The target is a DsbA family protein from Streptomycetaceae.

Target sequence: MIEGSLPRLEFWCELQCPDCRTALDDVRELRARYGDALPIELRHFPLEKHKHAYAAAEAAEEAFAQGLGWPFVEALLARVEDLSARGTEVLLEVAREVGVDPEEVDTALVDGRHMLTVDADQAEGRAIGVKGTPTYVIAGQRFDGGQSQDGLLERLVAAVEAAGAAGATRTA

Starting minibinder: MSSSERREWRRFKKKQLERLLETMARIEGEVAQATDPQQRRRREAKLEKVIKRIRKVKRQLRSS

All structures and changes in binding described here are computed, and none has been checked by measurement.

What does phenylalanine in place of the binder's Lys46 do, together with lysine in place of Arg53? Lys46 forms salt bridges with target Glu103 and Asp106, while Arg53 grazes the patch around target Val110.

Prediction: The pair comes out behind the parent, meaning the best design so far. No reliable binding pose emerges, and the two substitutions' effects cannot be separated.

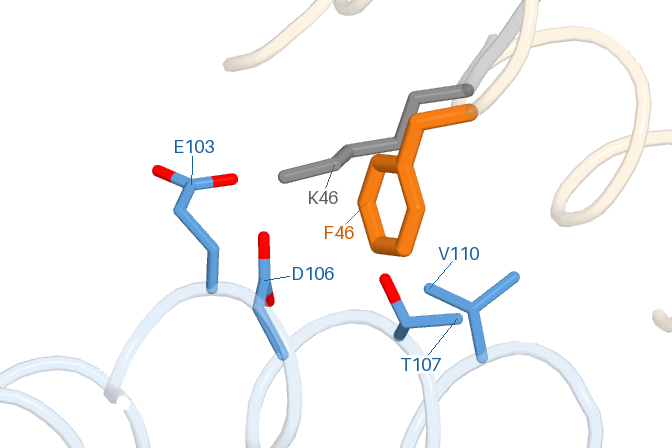
Phenylalanine (orange) in place of Lys46 (gray), overlaid on the parent's pose, with target Glu103, Asp106, Thr107 and Val110 (blue). These views use one predicted model apiece and draw its polar contacts as dashes; the text goes by what most predictions agree on, which may be fewer bonds.

What about serine in place of that same Lys46, alone?

Prediction: This variant is expected to bind more weakly and has no dependable pose. Serine is short and neutral, so it probably gives up both salt bridges with little in return.

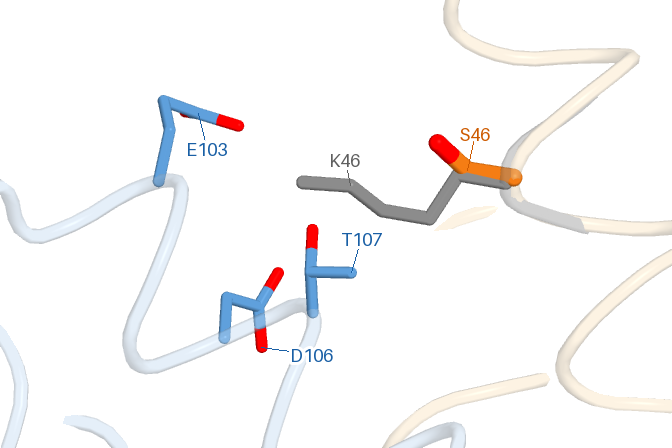
Serine in place of Lys46, overlaid near target Glu103, Asp106 and Thr107.

How does the binder fare with asparagine in place of Arg11 and glutamate in place of Val50? Arg11 pairs with target Glu48, and Val50 rests against target Val110.

Prediction: It comes out behind, with its placement uncertain. Losing a salt bridge or putting a charge against nonpolar Val110 could each be responsible.

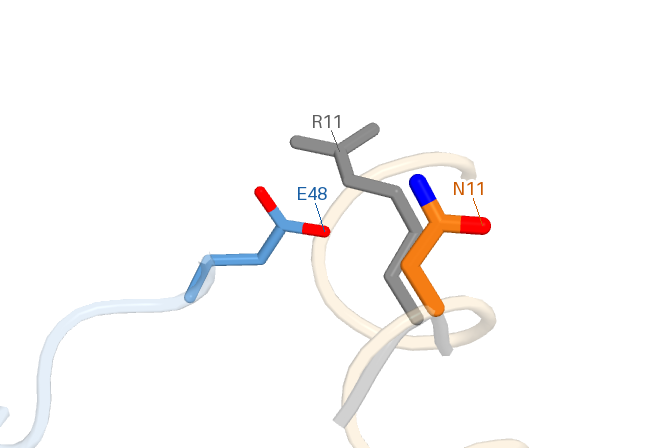
Asparagine in place of Arg11, overlaid near target Glu48.

What if glutamate in place of Val50 comes with tryptophan in place of Arg53? Both original residues lie by target Val110.

Prediction: The result is a poorer predicted binder with no clear pose. Both trials containing Glu50 lose ground, which casts suspicion on it, though neither isolates it.

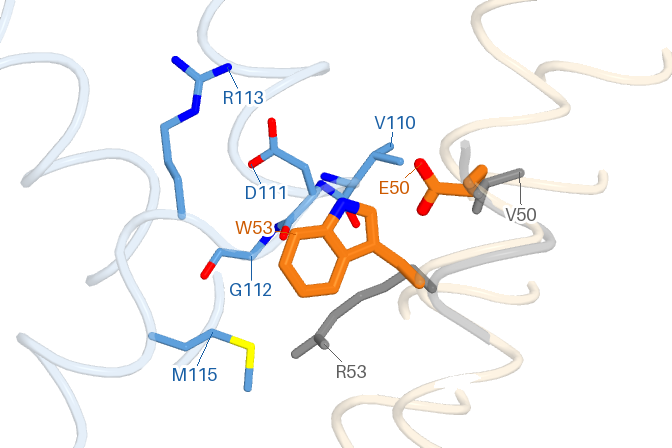
Tryptophan in place of Arg53 and glutamate in place of Val50, overlaid near target Val110, Asp111 and Met115.

What happens with leucine in place of Glu8? This first-helix residue touches target Glu48 and forms a salt bridge with target Arg126.

Prediction: The substitution is predicted to be harmless but no real gain, so the parent stays. Leu8 touches both target residues, perhaps offsetting the lost charge pair. Elsewhere, binder Glu18 loses its bridge to target Lys51.

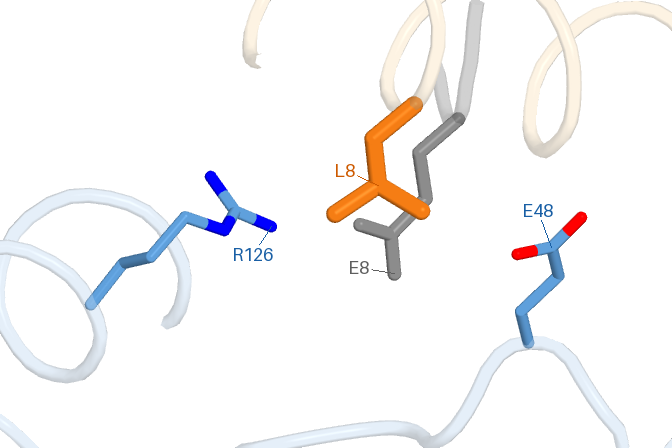
Leucine in place of Glu8, with target Glu48 and Arg126.

And phenylalanine in place of Glu22, which pairs with target Lys51?

Prediction: This is expected to weaken binding, and the binder cannot be placed reliably. An aromatic ring probably cannot replace the attraction between an acid and that lysine.

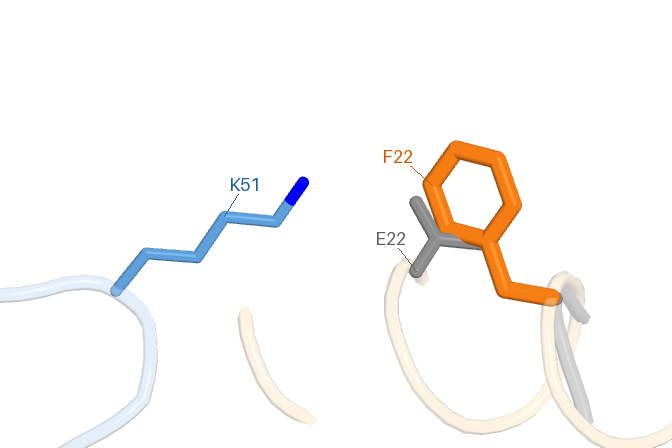
Phenylalanine in place of Glu22, overlaid near target Lys51.

What follows from alanine in place of Glu5 and leucine in place of Glu18? Glu5 has no lasting target contact, while Glu18 is another partner of target Lys51.

Prediction: The variant comes out behind, its pose unresolved. Removing an acid near Lys51 is a plausible cause, but Ala5 may contribute.

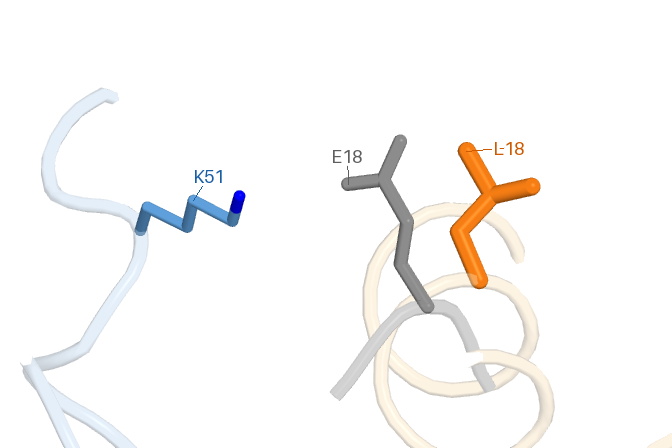
Leucine in place of Glu18, with target Lys51.

What about glycine in place of Glu8 and tyrosine in place of Glu22? These glutamates pair with target Arg126 and Lys51, respectively.

Prediction: Together the substitutions are predicted to be harmful, leaving no trustworthy pose. Two acids disappear, and flexible glycine may also loosen the first helix.

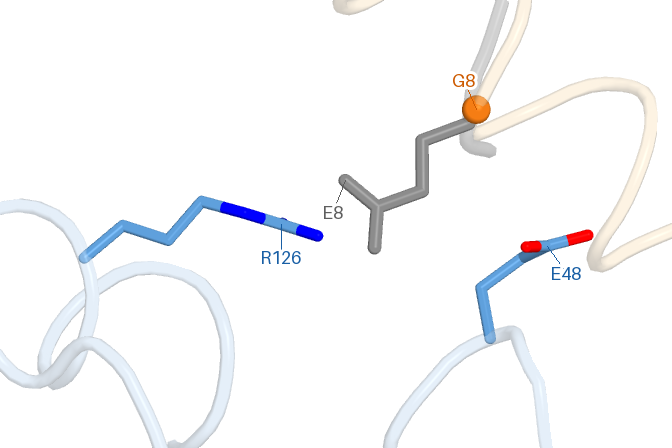
Glycine in place of Glu8, overlaid near target Glu48 and Arg126.

What does leucine in place of Arg11 do? The arginine lies against target Glu48 and forms a salt bridge with it.

Prediction: Modelled binding is about unchanged, and the parent is kept. Leu11 still lies against Glu48, suggesting that this particular bridge is dispensable when packing remains.

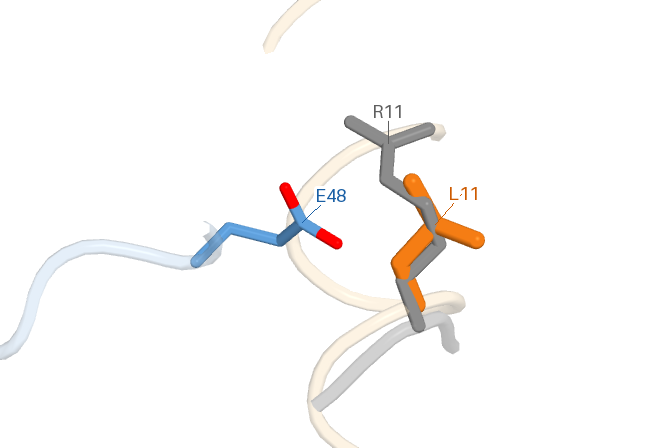
Leucine in place of Arg11, with target Glu48.

How about arginine in place of Lys15? From the first helix, this lysine makes a salt bridge to target Glu48 and a hydrogen bond to its backbone.

Prediction: The variant is expected to bind more tightly and becomes the parent. Arg15 keeps the backbone bond and adds packing against target Lys51, although binder Glu8 now sits close to the like-charged Glu48. Arginine's longer reach and broad, flat tip may fit this target loop better.

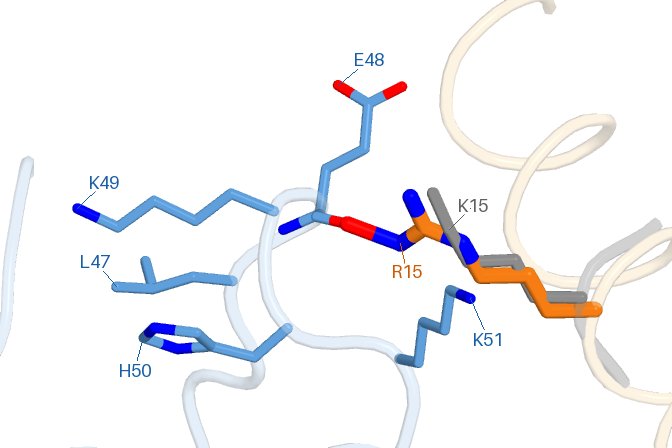
Arginine in place of Lys15, with target Leu47 through Lys51.

What comes of lysine in place of Arg26 and methionine in place of Arg53? In this parent, Arg26 pairs with target Asp106 and Arg53 leans on target Val110.

Prediction: This trial comes out behind, without a settled pose. Lysine keeps the charge but has less reach, and methionine lacks arginine's polar tip; either could matter.

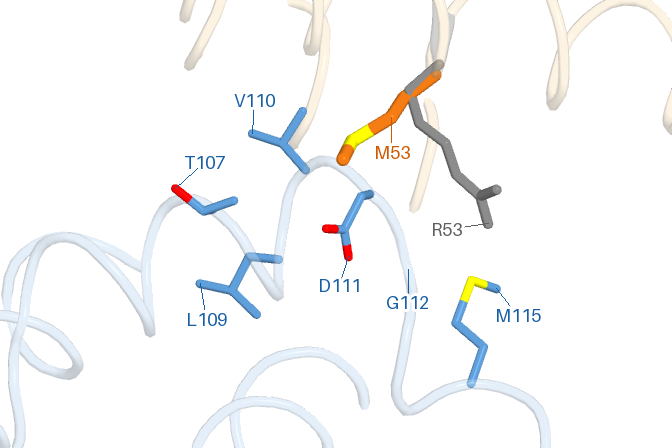
Methionine in place of Arg53, overlaid near target Val110, Asp111 and Met115.

What happens with phenylalanine in place of Lys46 and arginine in place of Ile51, both on the second helix? Lys46 bridges to target Glu103 and Asp106, while Ile51 makes no consistent target contact.

Prediction: This is a far better predicted binder, and both substitutions are carried forward. Phe46 nestles against target Asp106, Thr107 and Val110, while Arg51 finds no regular partner. Binder Leu20 now meets Val110 too, and binder Arg42 pairs with Glu103.

The ring plausibly covers the nonpolar part of this target helix while Arg42 takes over a charge pair. Yet Phe46 came out behind when paired with Lys53 in the starting design, so its setting seems to matter, and it cannot take sole credit.

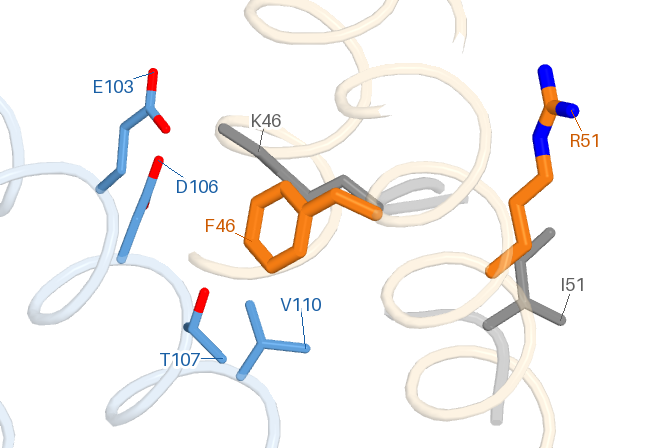
Phenylalanine in place of Lys46 and arginine in place of Ile51, with target Glu103, Asp106, Thr107 and Val110.

What about isoleucine in place of Arg42, now a partner of target Glu103?

Prediction: The variant is expected to bind far more weakly, and no convincing pose is found. Isoleucine cannot form the salt bridge, which may anchor this end of the interface.

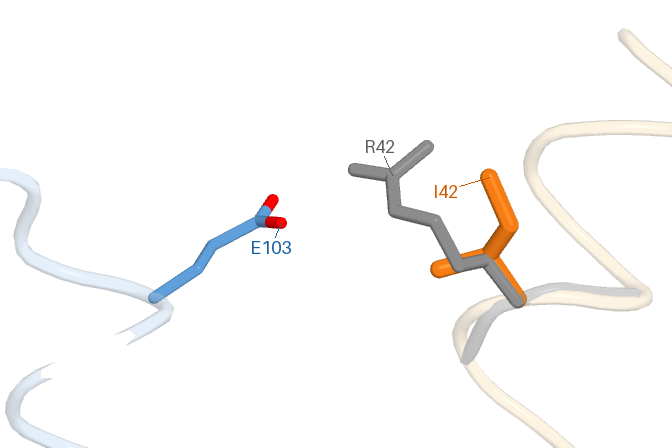
Isoleucine in place of Arg42, overlaid near target Glu103.

And leucine in place of Lys13, a first-helix residue with no stable target contact?

Prediction: It is predicted to be helpful and joins the parent. Leu13 makes no stable target contact either, but binder Arg53 gains a hydrogen bond to the backbone of target Asp111. Local contacts do not explain the gain, which may be indirect.

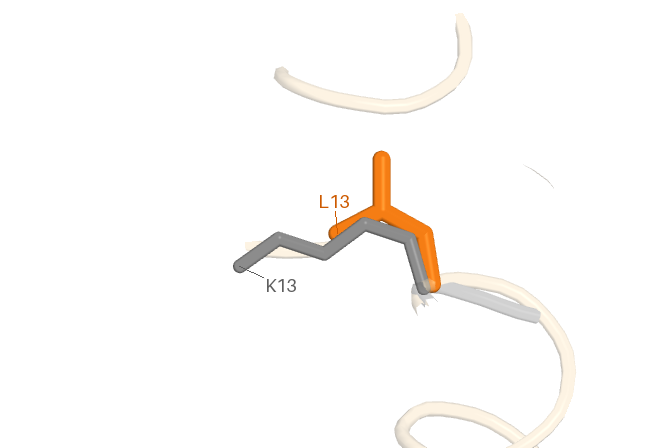
Leucine in place of Lys13, with no target residue near enough to draw.

What does lysine in place of Arg42 do, opposite target Glu103?

Prediction: It comes out far behind. Lys42 keeps the bridge to Glu103, while binder Arg15 loses one that it makes to target Glu48 in the parent. Since isoleucine also fared poorly, arginine's shape may matter as well as its charge, though the contacts do not fully explain so large a drop.

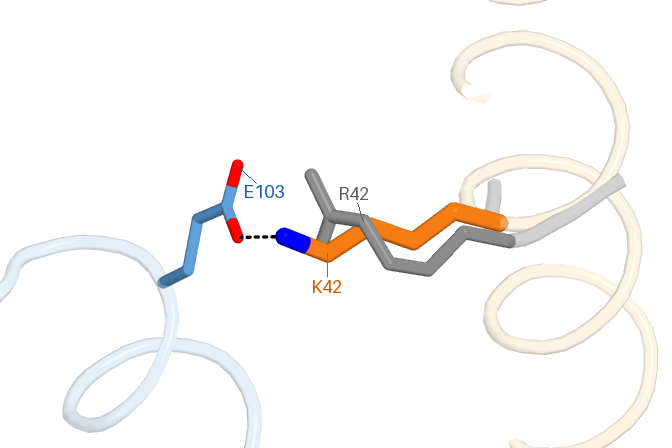
Lysine in place of Arg42, with target Glu103.

How does the binder respond to threonine in place of Arg26 and histidine in place of Arg43? These arginines pair with target Asp106 and Glu103, respectively.

Prediction: The pair is expected to weaken binding greatly. The binder adopts a different pose, with Thr26 against target Lys51 and His43 against target Glu89. The two salt bridges may have helped hold it on the acidic helix.

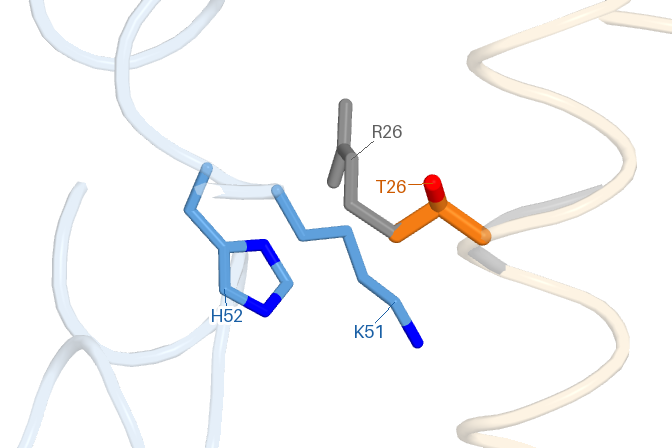
Threonine in place of Arg26, with the parent overlaid on the variant's pose, near target Lys51 and His52.

What about tryptophan in place of Gln16 and methionine in place of Gln60? Neither glutamine consistently touches the target in this parent.

Prediction: This is a much poorer predicted binder. Trp16 hydrogen-bonds to the backbone of target Leu109 and presses against target Met115, while Met60 gains no lasting contact. The pose shifts, so accommodating the bulky ring may cost more than its contacts return, though it is not tested alone.

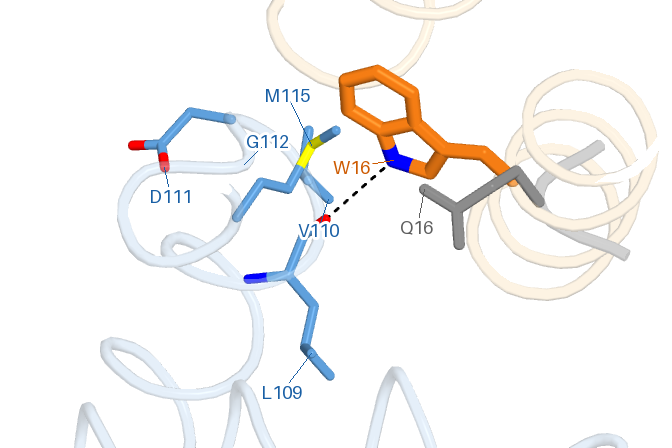
Tryptophan in place of Gln16, with target Leu109, Val110 and Met115.

The best design overall carries arginine in place of Lys15, phenylalanine in place of Lys46, arginine in place of Ile51 and leucine in place of Lys13. It comes out far ahead of the start in the prediction, with a confidently modelled interface.

Final sequence: MSSSERREWRRFLKRQLERLLETMARIEGEVAQATDPQQRRRREAFLEKVRKRIRKVKRQLRSS

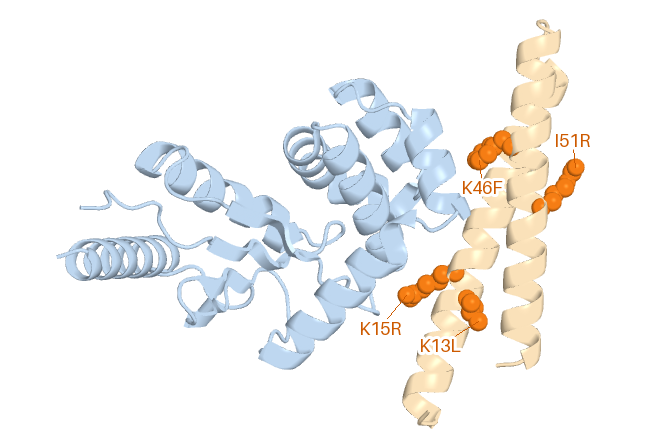
The final complex, with the target pale blue, the binder pale orange and the substituted side chains as orange spheres.

What does this target want from a binder?

The predictions favor nonpolar packing flanked by charge pairs. Binder Leu20, Phe46 and Val50 gather around target Val110, where binder Arg53 adds backbone hydrogen bonds. Binder Phe12 covers target Tyr54 and Met115, and binder Arg19 rests on target Ala55. Arginines at binder positions 26, 42 and 43 meet the target's acidic Asp106 and Glu103. At the target loop from Glu48 to Lys51, the predictions favor arginine at binder position 15 and glutamates at 18 and 22, while tolerating leucine at 8 or 11.

They disfavor replacing binder Arg42, even with lysine, and putting serine at 46 or an aromatic ring at 22. Paired substitutions also suggest, less certainly, avoiding a charge at binder position 50, a bulky ring at 16, and the loss of arginine at 26, 43 or 53.